# Nanobody mutations against an archaeal DUF86 protein

The target is a DUF86 domain-containing protein from Archaea.

Target sequence: MADDTSIDEEGLRRSARSQIIVDTIERSLEKMMFVEANMTNSMEPKDLFQIKREAVAAVAELRYALSILTGKLEI

Starting nanobody, numbered sequentially like the target: EVQLVESGGGLVQAGGSLRLSCAASGSITNIGLMGWYRQAPGKQRVVVASISRKGYTFYSNSVKGRFTISRDNAKNTVYLQMNSLKPEDTAVYYCWLQAYSGVQYWGQGTQVTVSS

Modelled complex:
């Protein structure tokens, strides 16, 4: 039972790490899809700042996910 | 093919509320974003609100605090609860979605008219 718990614990940790990466990339993609839509369609000028903030956030999320994947950030 | 069916528009007194609904049907998979655009007389069609599959929302500053977007992923349906309506909200409201492939789909539009 303890041995099974140890094996399951490491597998659970790897699965959780992978899910964090996937979720982060998906959030970034959704933000960039929103940015793309507003650049190809129309928006009120006063909304531009919010759209810029979404693009910045999406890039930050991609950098975070890449850092995990390349081993520069341990989680 | 993909069809977007809008409902819930109409005439309402200023200060009132309306709830728009839009269901996507047909051969579409992996819907990423759903949302609403509006076109007032003489103006460009502009974004009102959008929502991602994971529930991330965007609101135009002109509607923030008054409108609420939500979606039901099992039904491929997006909703827009519009409260504290103003005459400036008078427009044709278009349902919109974008698949993860990048392809966009548009509804036919539903008229919302807010009287003083």
């Amino acid at each position: 039972m303890a041995d099974d718990t140890s094996i399951d614990e490491e597998g659970l940790r790897r699965s959780a790490r992978s899910q964090i990466i996937v979720d982060t990339i998906e959030r970034s993609l959704e933000k960039m899809m929103f940015v793309e839509a507003n650049m190809t369609n129309s928006m009120e000028p006063k909304d531009l700042f919010q759209i810029k903030r979404e693009a910045v956030a999406a890039v930050a999320e991609l950098r975070y996910a890449l850092s995990i994947l390349t081993g520069k950030l341990e989680i | 093919e993909v069809q977007l069916v809008e409902s819930g528009g109409g005439l309402v007194q200023a200060g009132g509320s309306l709830r728009l609904s839009c269901a996507a049907s047909g051969s579409i998979t992996n819907i990423g974003l759903m949302g609403w655009y509006r076109q007032a007389p003489g103006k460009q069609r502009v974004v009102v609100a959008s929502i991602s599959r994971k529930g991330y929302t965007f609101y135009s500053n002109s509607v923030k605090g008054r409108f609420t977007i939500s979606r039901d992923n099992a039904k491929n349906t997006v909703y827009l609860q519009m409260n504290s309506l103003k005459p400036e909200d008078t427009a044709v409201y278009y349902c919109w979605l974008q698949a993860y492939s990048g392809v966009q789909y548009w509804g036919q539009g539903t008229q919302v008219t807010v009287s003083s």

All structures and effects on binding described here are computed predictions, not measurements.

## CDR2 and its CDR1 and CDR3 neighbours

Problem 1. The starting nanobody is the first working design. What does Y59V in its CDR2 do?

Solution. Predicted affinity is essentially unchanged, and the mutation is not kept. Binder Tyr59 hydrogen-bonds through its backbone to target Gln50, whereas valine only grazes that residue. The aromatic ring appears dispensable.

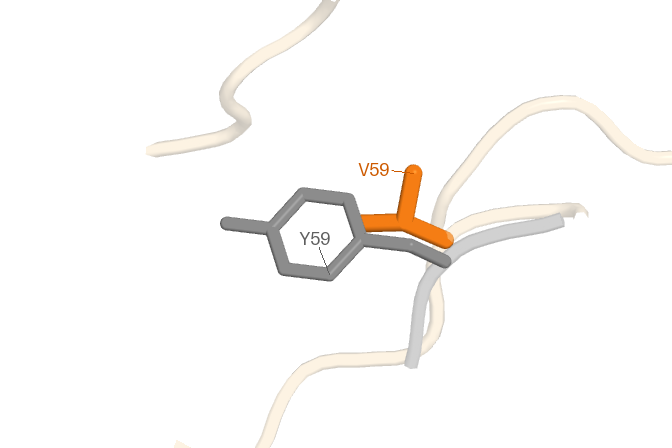
Y59V, in the close-up colours of gray for old side chains, orange for new and blue for the target, which is too distant to appear here. Here and below, any dashes link polar atoms that lie close in one sampled model; the description keeps to bonds found in a majority of the models.

Problem 2. How does L33P/F58I, spanning CDR1 and CDR2, fare?

Solution. The predicted effect is negative, so the working design stays. Binder Leu33 normally rests against target Met33 and Phe34, and binder Phe58 against target Phe34, Asp47, Gln50 and Ile51. The variant has no reliable placement, and this round cannot separate the two mutations.

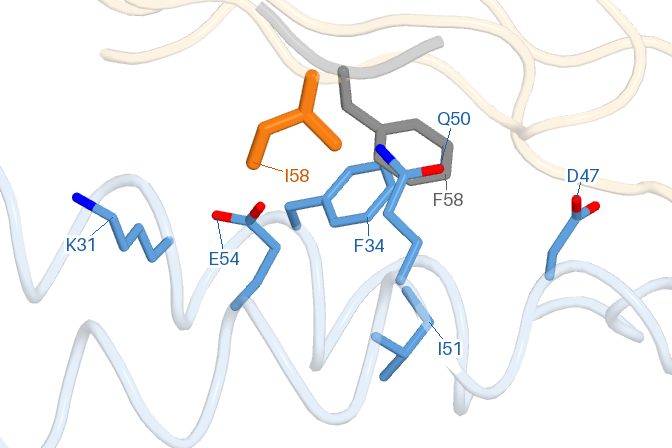
F58I with target Phe34, Asp47, Gln50 and Ile51.

Problem 3. What happens with F58A/Q98T, in CDR2 and CDR3?

Solution. The variant is predicted to bind much more weakly and is dropped. Alanine removes the ring beside target Phe34, while threonine shortens the side chain lying against target Met33. Lost packing is plausible, but the new contacts are too uncertain to read.

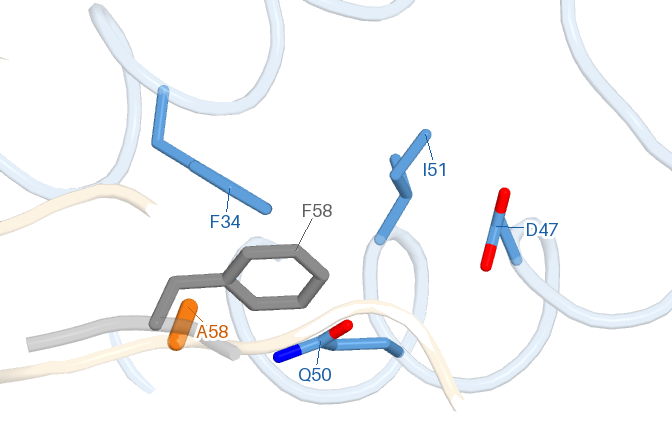
F58A with target Phe34, Asp47, Gln50 and Ile51.

Problem 4. How does L33K/S52F, in CDR1 and CDR2, compare?

Solution. It comes out far behind in the prediction and is discarded, with no dependable binding geometry. Lysine brings charge to the nonpolar target Met33 and Phe34, and phenylalanine cannot make binder Ser52's hydrogen bond to target Glu30. Either could contribute.

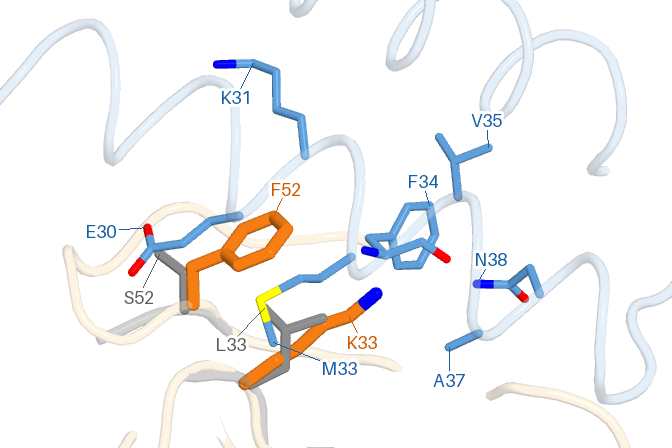
L33K/S52F overlaid on the working design's pose, near target Glu30, Met33 and Phe34.

Problem 5. What is the effect of L33Y/F58L?

Solution. Predicted affinity is much lower, and neither mutation is kept. Both original side chains meet target Phe34, so enlarging one and trimming the other may spoil their fit. The complex is too poorly defined to confirm this.

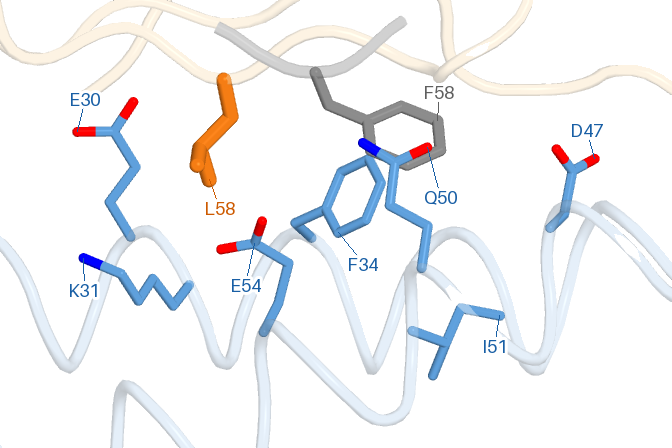
F58L with target Phe34, Asp47, Gln50 and Ile51.

Problem 6. What does Y56R in CDR2 do?

Solution. It comes out level in the prediction and is not adopted. Binder Tyr56 leans on and hydrogen-bonds to target Glu54. Arginine forms a salt bridge there, but also approaches the positive target Lys31, and framework hydrogen bonds to target Asn41 and Ser42 disappear. Gains and losses may cancel.

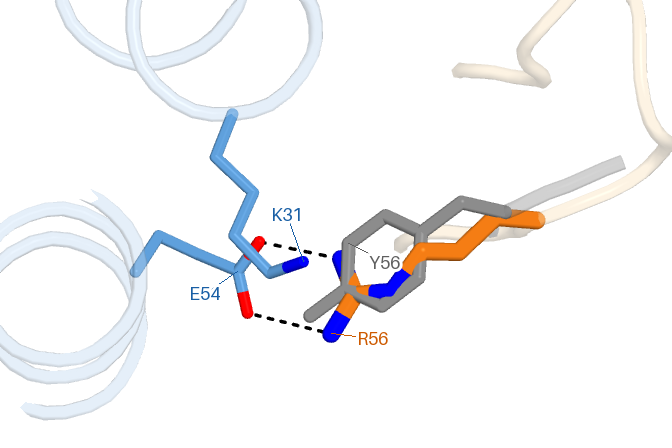
Y56R with target Lys31 and Glu54.

Problem 7. How does Y56F/F58G, both in CDR2, fare?

Solution. The predicted effect is strongly negative, leaving the working design unchanged. Phenylalanine lacks the hydroxyl for bonding to target Glu54, and glycine offers target Phe34 no side chain. With no trustworthy pose, their separate costs are unknown.

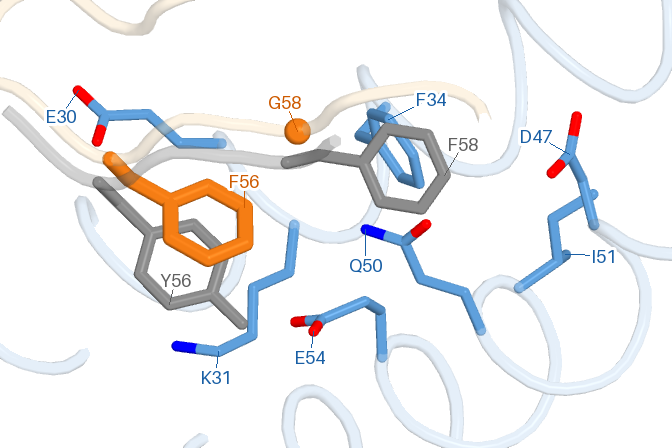
Y56F/F58G with target Phe34, Gln50 and Glu54.

Problem 8. What follows from S52Y/Y56Q, also in CDR2?

Solution. The variant is predicted to bind more tightly and becomes the working design. Binder Tyr52 gives up serine's hydrogen bond to target Glu30, but lies along target Glu30 and Lys31 and hydrogen-bonds to target Glu54. Binder Gln56 only brushes target Lys31 and Glu54. The new tyrosine seems to take over the old one's polar role while adding packing, though neither mutation is tested alone. In the framework, binder Tyr37 switches its hydrogen bond from target Asn41 to Asn38.

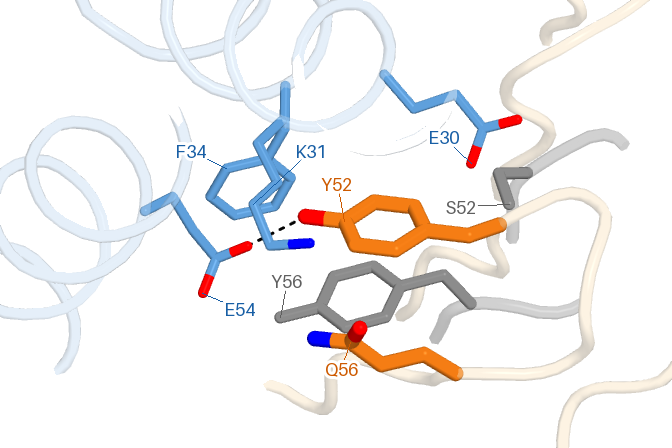
S52Y/Y56Q with target Glu30, Lys31, Phe34 and Glu54.

Problem 9. How does Y52S/F58Y compare with this working design?

Solution. Predicted affinity is far lower, so the pair is dropped. Binder Ser52 regains its bond to target Glu30 but loses tyrosine's contacts with target Lys31 and Glu54. Binder Tyr58 lies against target Phe34 and Glu54, giving up phenylalanine's contacts with target Met43, Asp47 and Gln50. Both changes could matter.

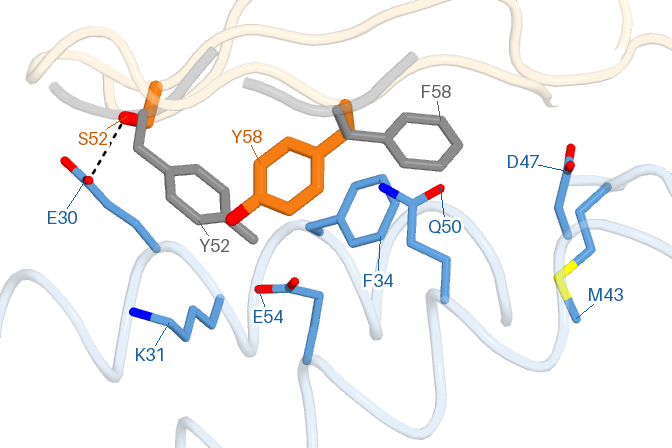
Y52S/F58Y with target Glu30, Phe34, Gln50 and Glu54.

Problem 10. What does K54E/Y59H in CDR2 do?

Solution. It comes out ahead in the prediction, and both mutations enter the working design. Binder Lys54 hardly reaches target Asp23, whereas glutamate settles against target Arg27 and forms a salt bridge. Binder Tyr52 also gains packing with target Phe34 and Glu54. Neither residue at binder position 59 holds a lasting contact, so the charge pairing is the likelier explanation, although it is not isolated.

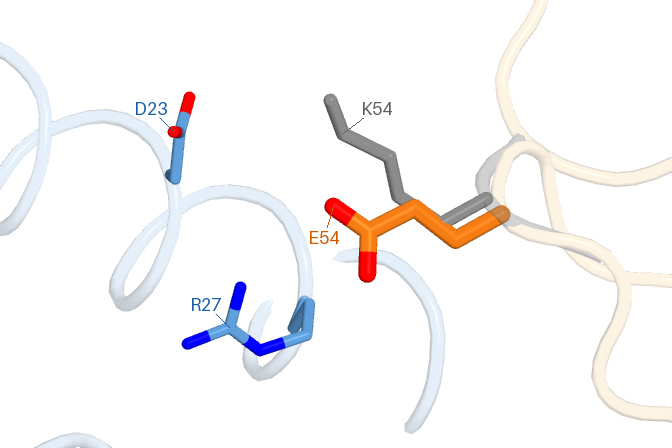
K54E with target Asp23 and Arg27.

## Around target Met33, Phe34 and Glu30

Problem 11. What does L33P do alone?

Solution. The variant is predicted to bind far more weakly and is set aside. Binder Leu33 covers target Met33 and Phe34, but proline contacts target Glu30 and Met33, leaving Phe34. Its short, rigid ring probably lacks the reach and may also distort CDR1.

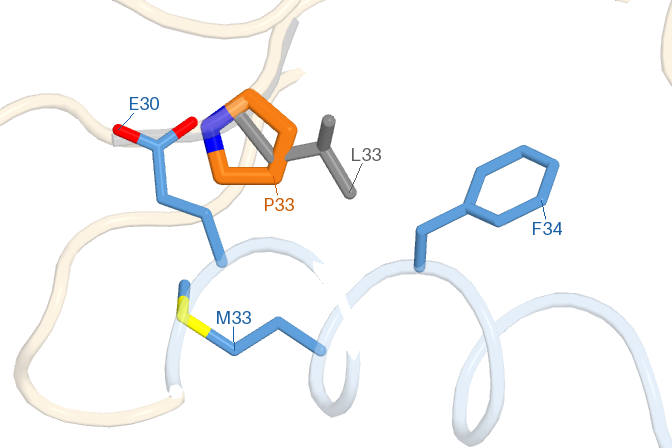
L33P with target Glu30, Met33 and Phe34.

Problem 12. What does F58Y do alone?

Solution. The predicted effect is strongly negative, and phenylalanine stays. Tyrosine retains target Phe34 and Gln50 but loses Met43 and Asp47. The framework also loses binder Arg38's salt bridge to target Glu44 and binder Ser60's hydrogen bond to target Asp47. The added hydroxyl seems poorly accommodated, and could by itself account for round 9.

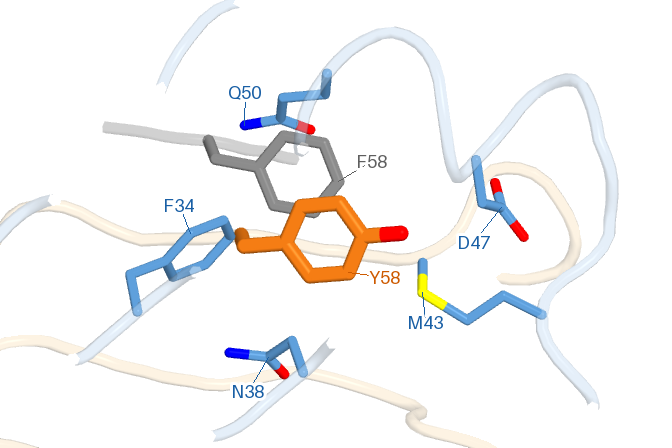
F58Y with target Phe34, Met43, Asp47 and Gln50.

Problem 13. How does L33W/Q98V fare?

Solution. It falls far behind in the prediction and is not kept. Both original residues touch target Met33. Tryptophan may crowd that surface and valine may fall short of it, but the variant's placement is too uncertain to tell.

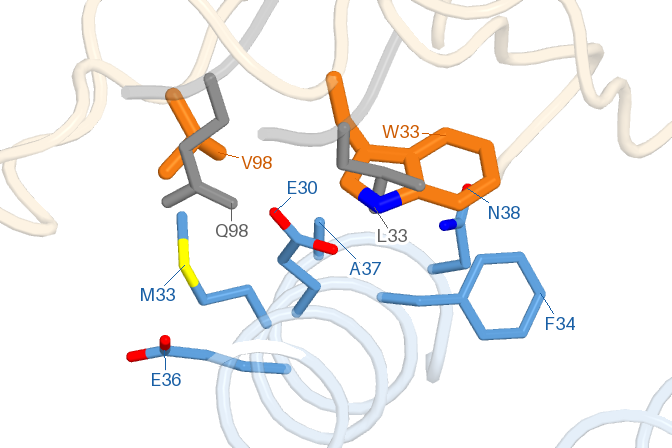
L33W/Q98V with target Met33, Phe34 and Ala37.

Problem 14. What happens with R53N/Y100G, in CDR2 and CDR3?

Solution. Predicted affinity is much lower, and the working design stands. Binder Arg53 makes a salt bridge to target Glu26 and a backbone hydrogen bond to target Glu30. Binder Tyr100 lies across target Glu26, Leu29 and Glu30, hydrogen-bonding to the last. Removing both charge and ring plausibly weakens the hold on this acidic patch, though no clear pose emerges.

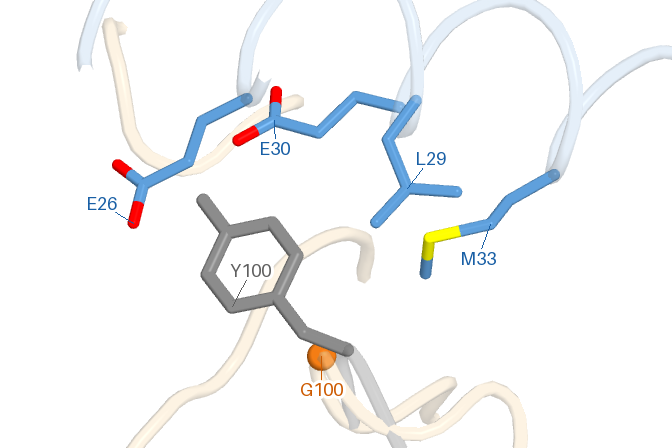
Y100G overlaid on the working design's pose, near target Glu26, Leu29 and Glu30.

Problem 15. How does G32N/F58V, in CDR1 and CDR2, compare?

Solution. The variant is predicted to bind much more weakly, lacks a convincing pose and is dropped. Binder Gly32 only skims target Glu30, so it may matter more for loop shape. Valine may be too small to replace the ring against target Phe34. Neither idea is tested separately.

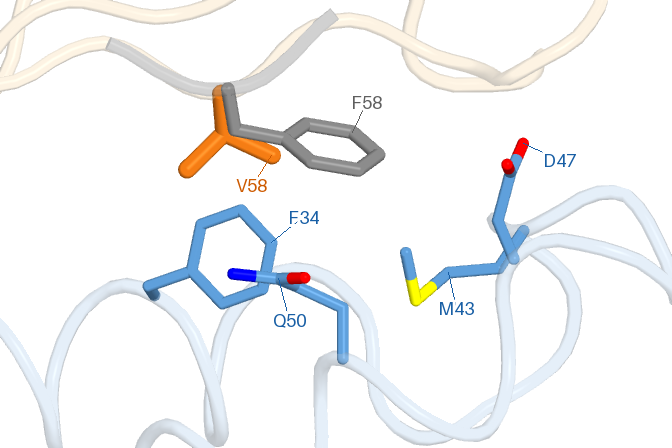
F58V overlaid on the working design's pose, near target Phe34, Met43, Asp47 and Gln50.

Problem 16. What does F58I do alone?

Solution. Predicted affinity is higher, and Ile58 joins the working design. Isoleucine keeps target Phe34 and Gln50, trading Met43 and Asp47 for Glu54. Binder His59 gains a backbone hydrogen bond to target Gln50, while binder Ser60 loses its bond to target Asp47. The branched nonpolar chain may let this strand sit more snugly. With round 11, this suggests proline caused the loss in round 2, although the surrounding sequence differs.

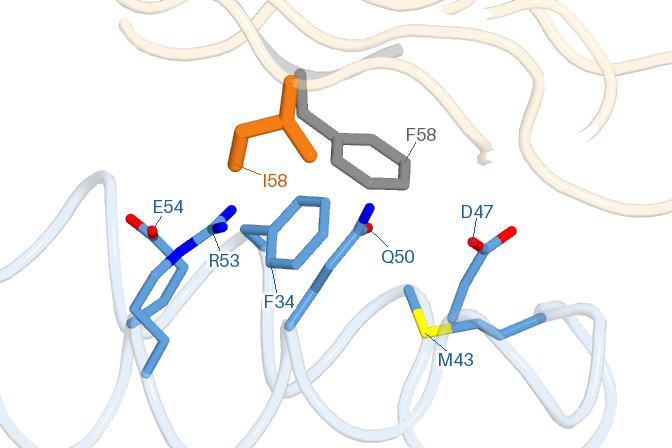
F58I with target Phe34, Gln50 and Glu54.

## CDR3 and CDR1

Problem 17. What does A99E in CDR3 do?

Solution. The predicted effect is neutral, and the mutation is not carried forward. Alanine and glutamate both have only glancing contact with target Met33, so the added charge apparently finds no partner.

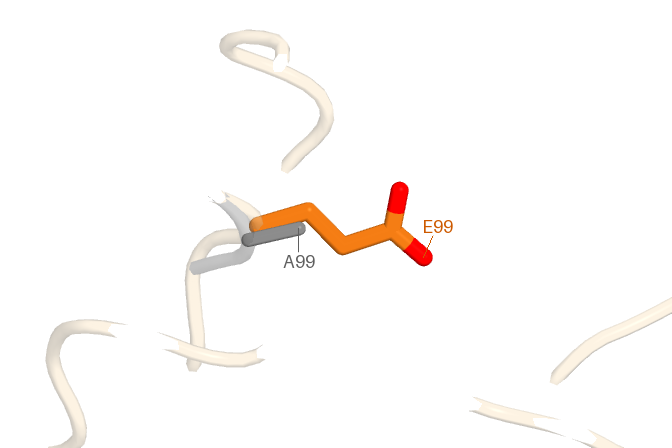
A99E, with no target residue near enough to draw.

Problem 18. How does L33F fare?

Solution. It comes out behind in the prediction, so leucine stays. Phenylalanine still meets target Met33 and Phe34 and adds a backbone hydrogen bond to target Glu30. However, salt bridges from binder Arg38 to target Glu44 and binder Arg53 to target Glu30 vanish. The larger ring may shift the nanobody enough to outweigh its local gain.

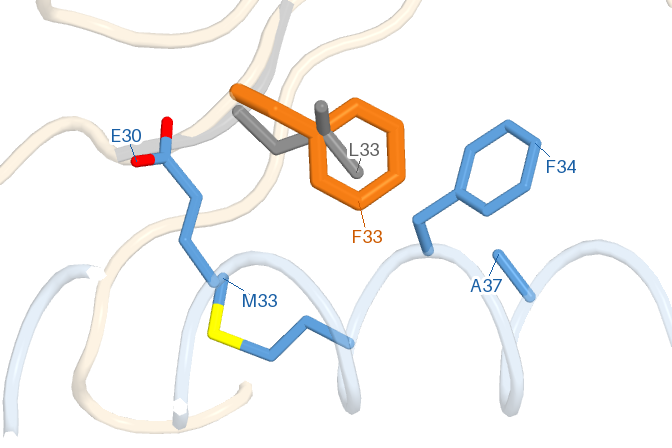
L33F with target Glu30, Met33 and Phe34.

Problem 19. What is the effect of G32L/Y100F?

Solution. The predicted effect is strongly negative, and the pair is discarded. Leucine adds bulk beside target Glu30, while phenylalanine lacks the hydroxyl binder Tyr100 can offer that residue. Without a credible pose, the cause remains open.

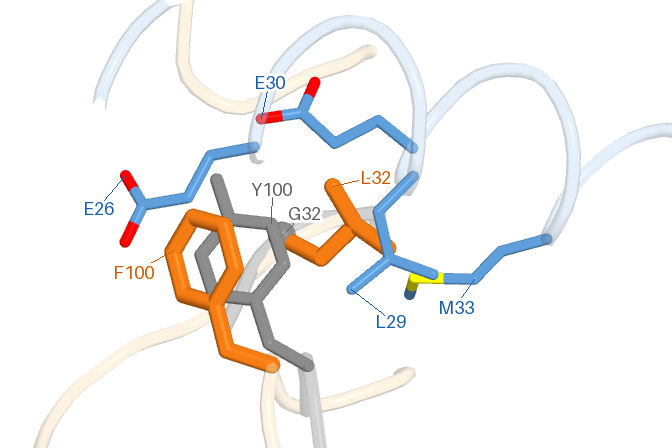
G32L/Y100F overlaid on the working design's pose, near target Glu26, Leu29 and Glu30.

## The whole interface

The best design comes from round 16 and carries S52Y/K54E/Y56Q/F58I/Y59H. Its interface is modelled with confidence, and its predicted affinity is much higher than the starting nanobody's.

Final sequence: EVQLVESGGGLVQAGGSLRLSCAASGSITNIGLMGWYRQAPGKQRVVVASIYREGQTIHSNSVKGRFTISRDNAKNTVYLQMNSLKPEDTAVYYCWLQAYSGVQYWGQGTQVTVSS

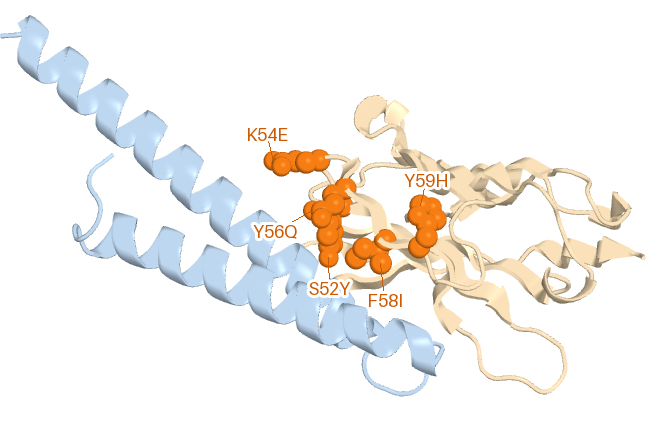
The final complex, with the target pale blue, the binder pale orange and the mutated side chains as orange spheres.

The predictions favor well-fitted nonpolar side chains around target Met33 and Phe34, with leucine at binder position 33 and isoleucine at 58. They disfavor proline or phenylalanine at 33 and tyrosine at 58.

Around that core, they favor binder Tyr52 bonding to target Glu54, binder Glu54 pairing with target Arg27, and binder Arg53 and Tyr100 engaging target Glu26 and Glu30. Support for these comes from paired mutations, as does the caution against replacing binder Gly32 or Gln98. Binder positions 56, 59 and 99 appear more tolerant.

The favored design also retains a framework grip, with binder Tyr37 bonding to target Asn38, Val47 to target Ser42, Arg38 and Ser62 to target Glu44, and Asn61 to target Lys46 and Asp47. Overall, the predictions favor matched charges and close fit, and disfavor extra bulk in the nonpolar core.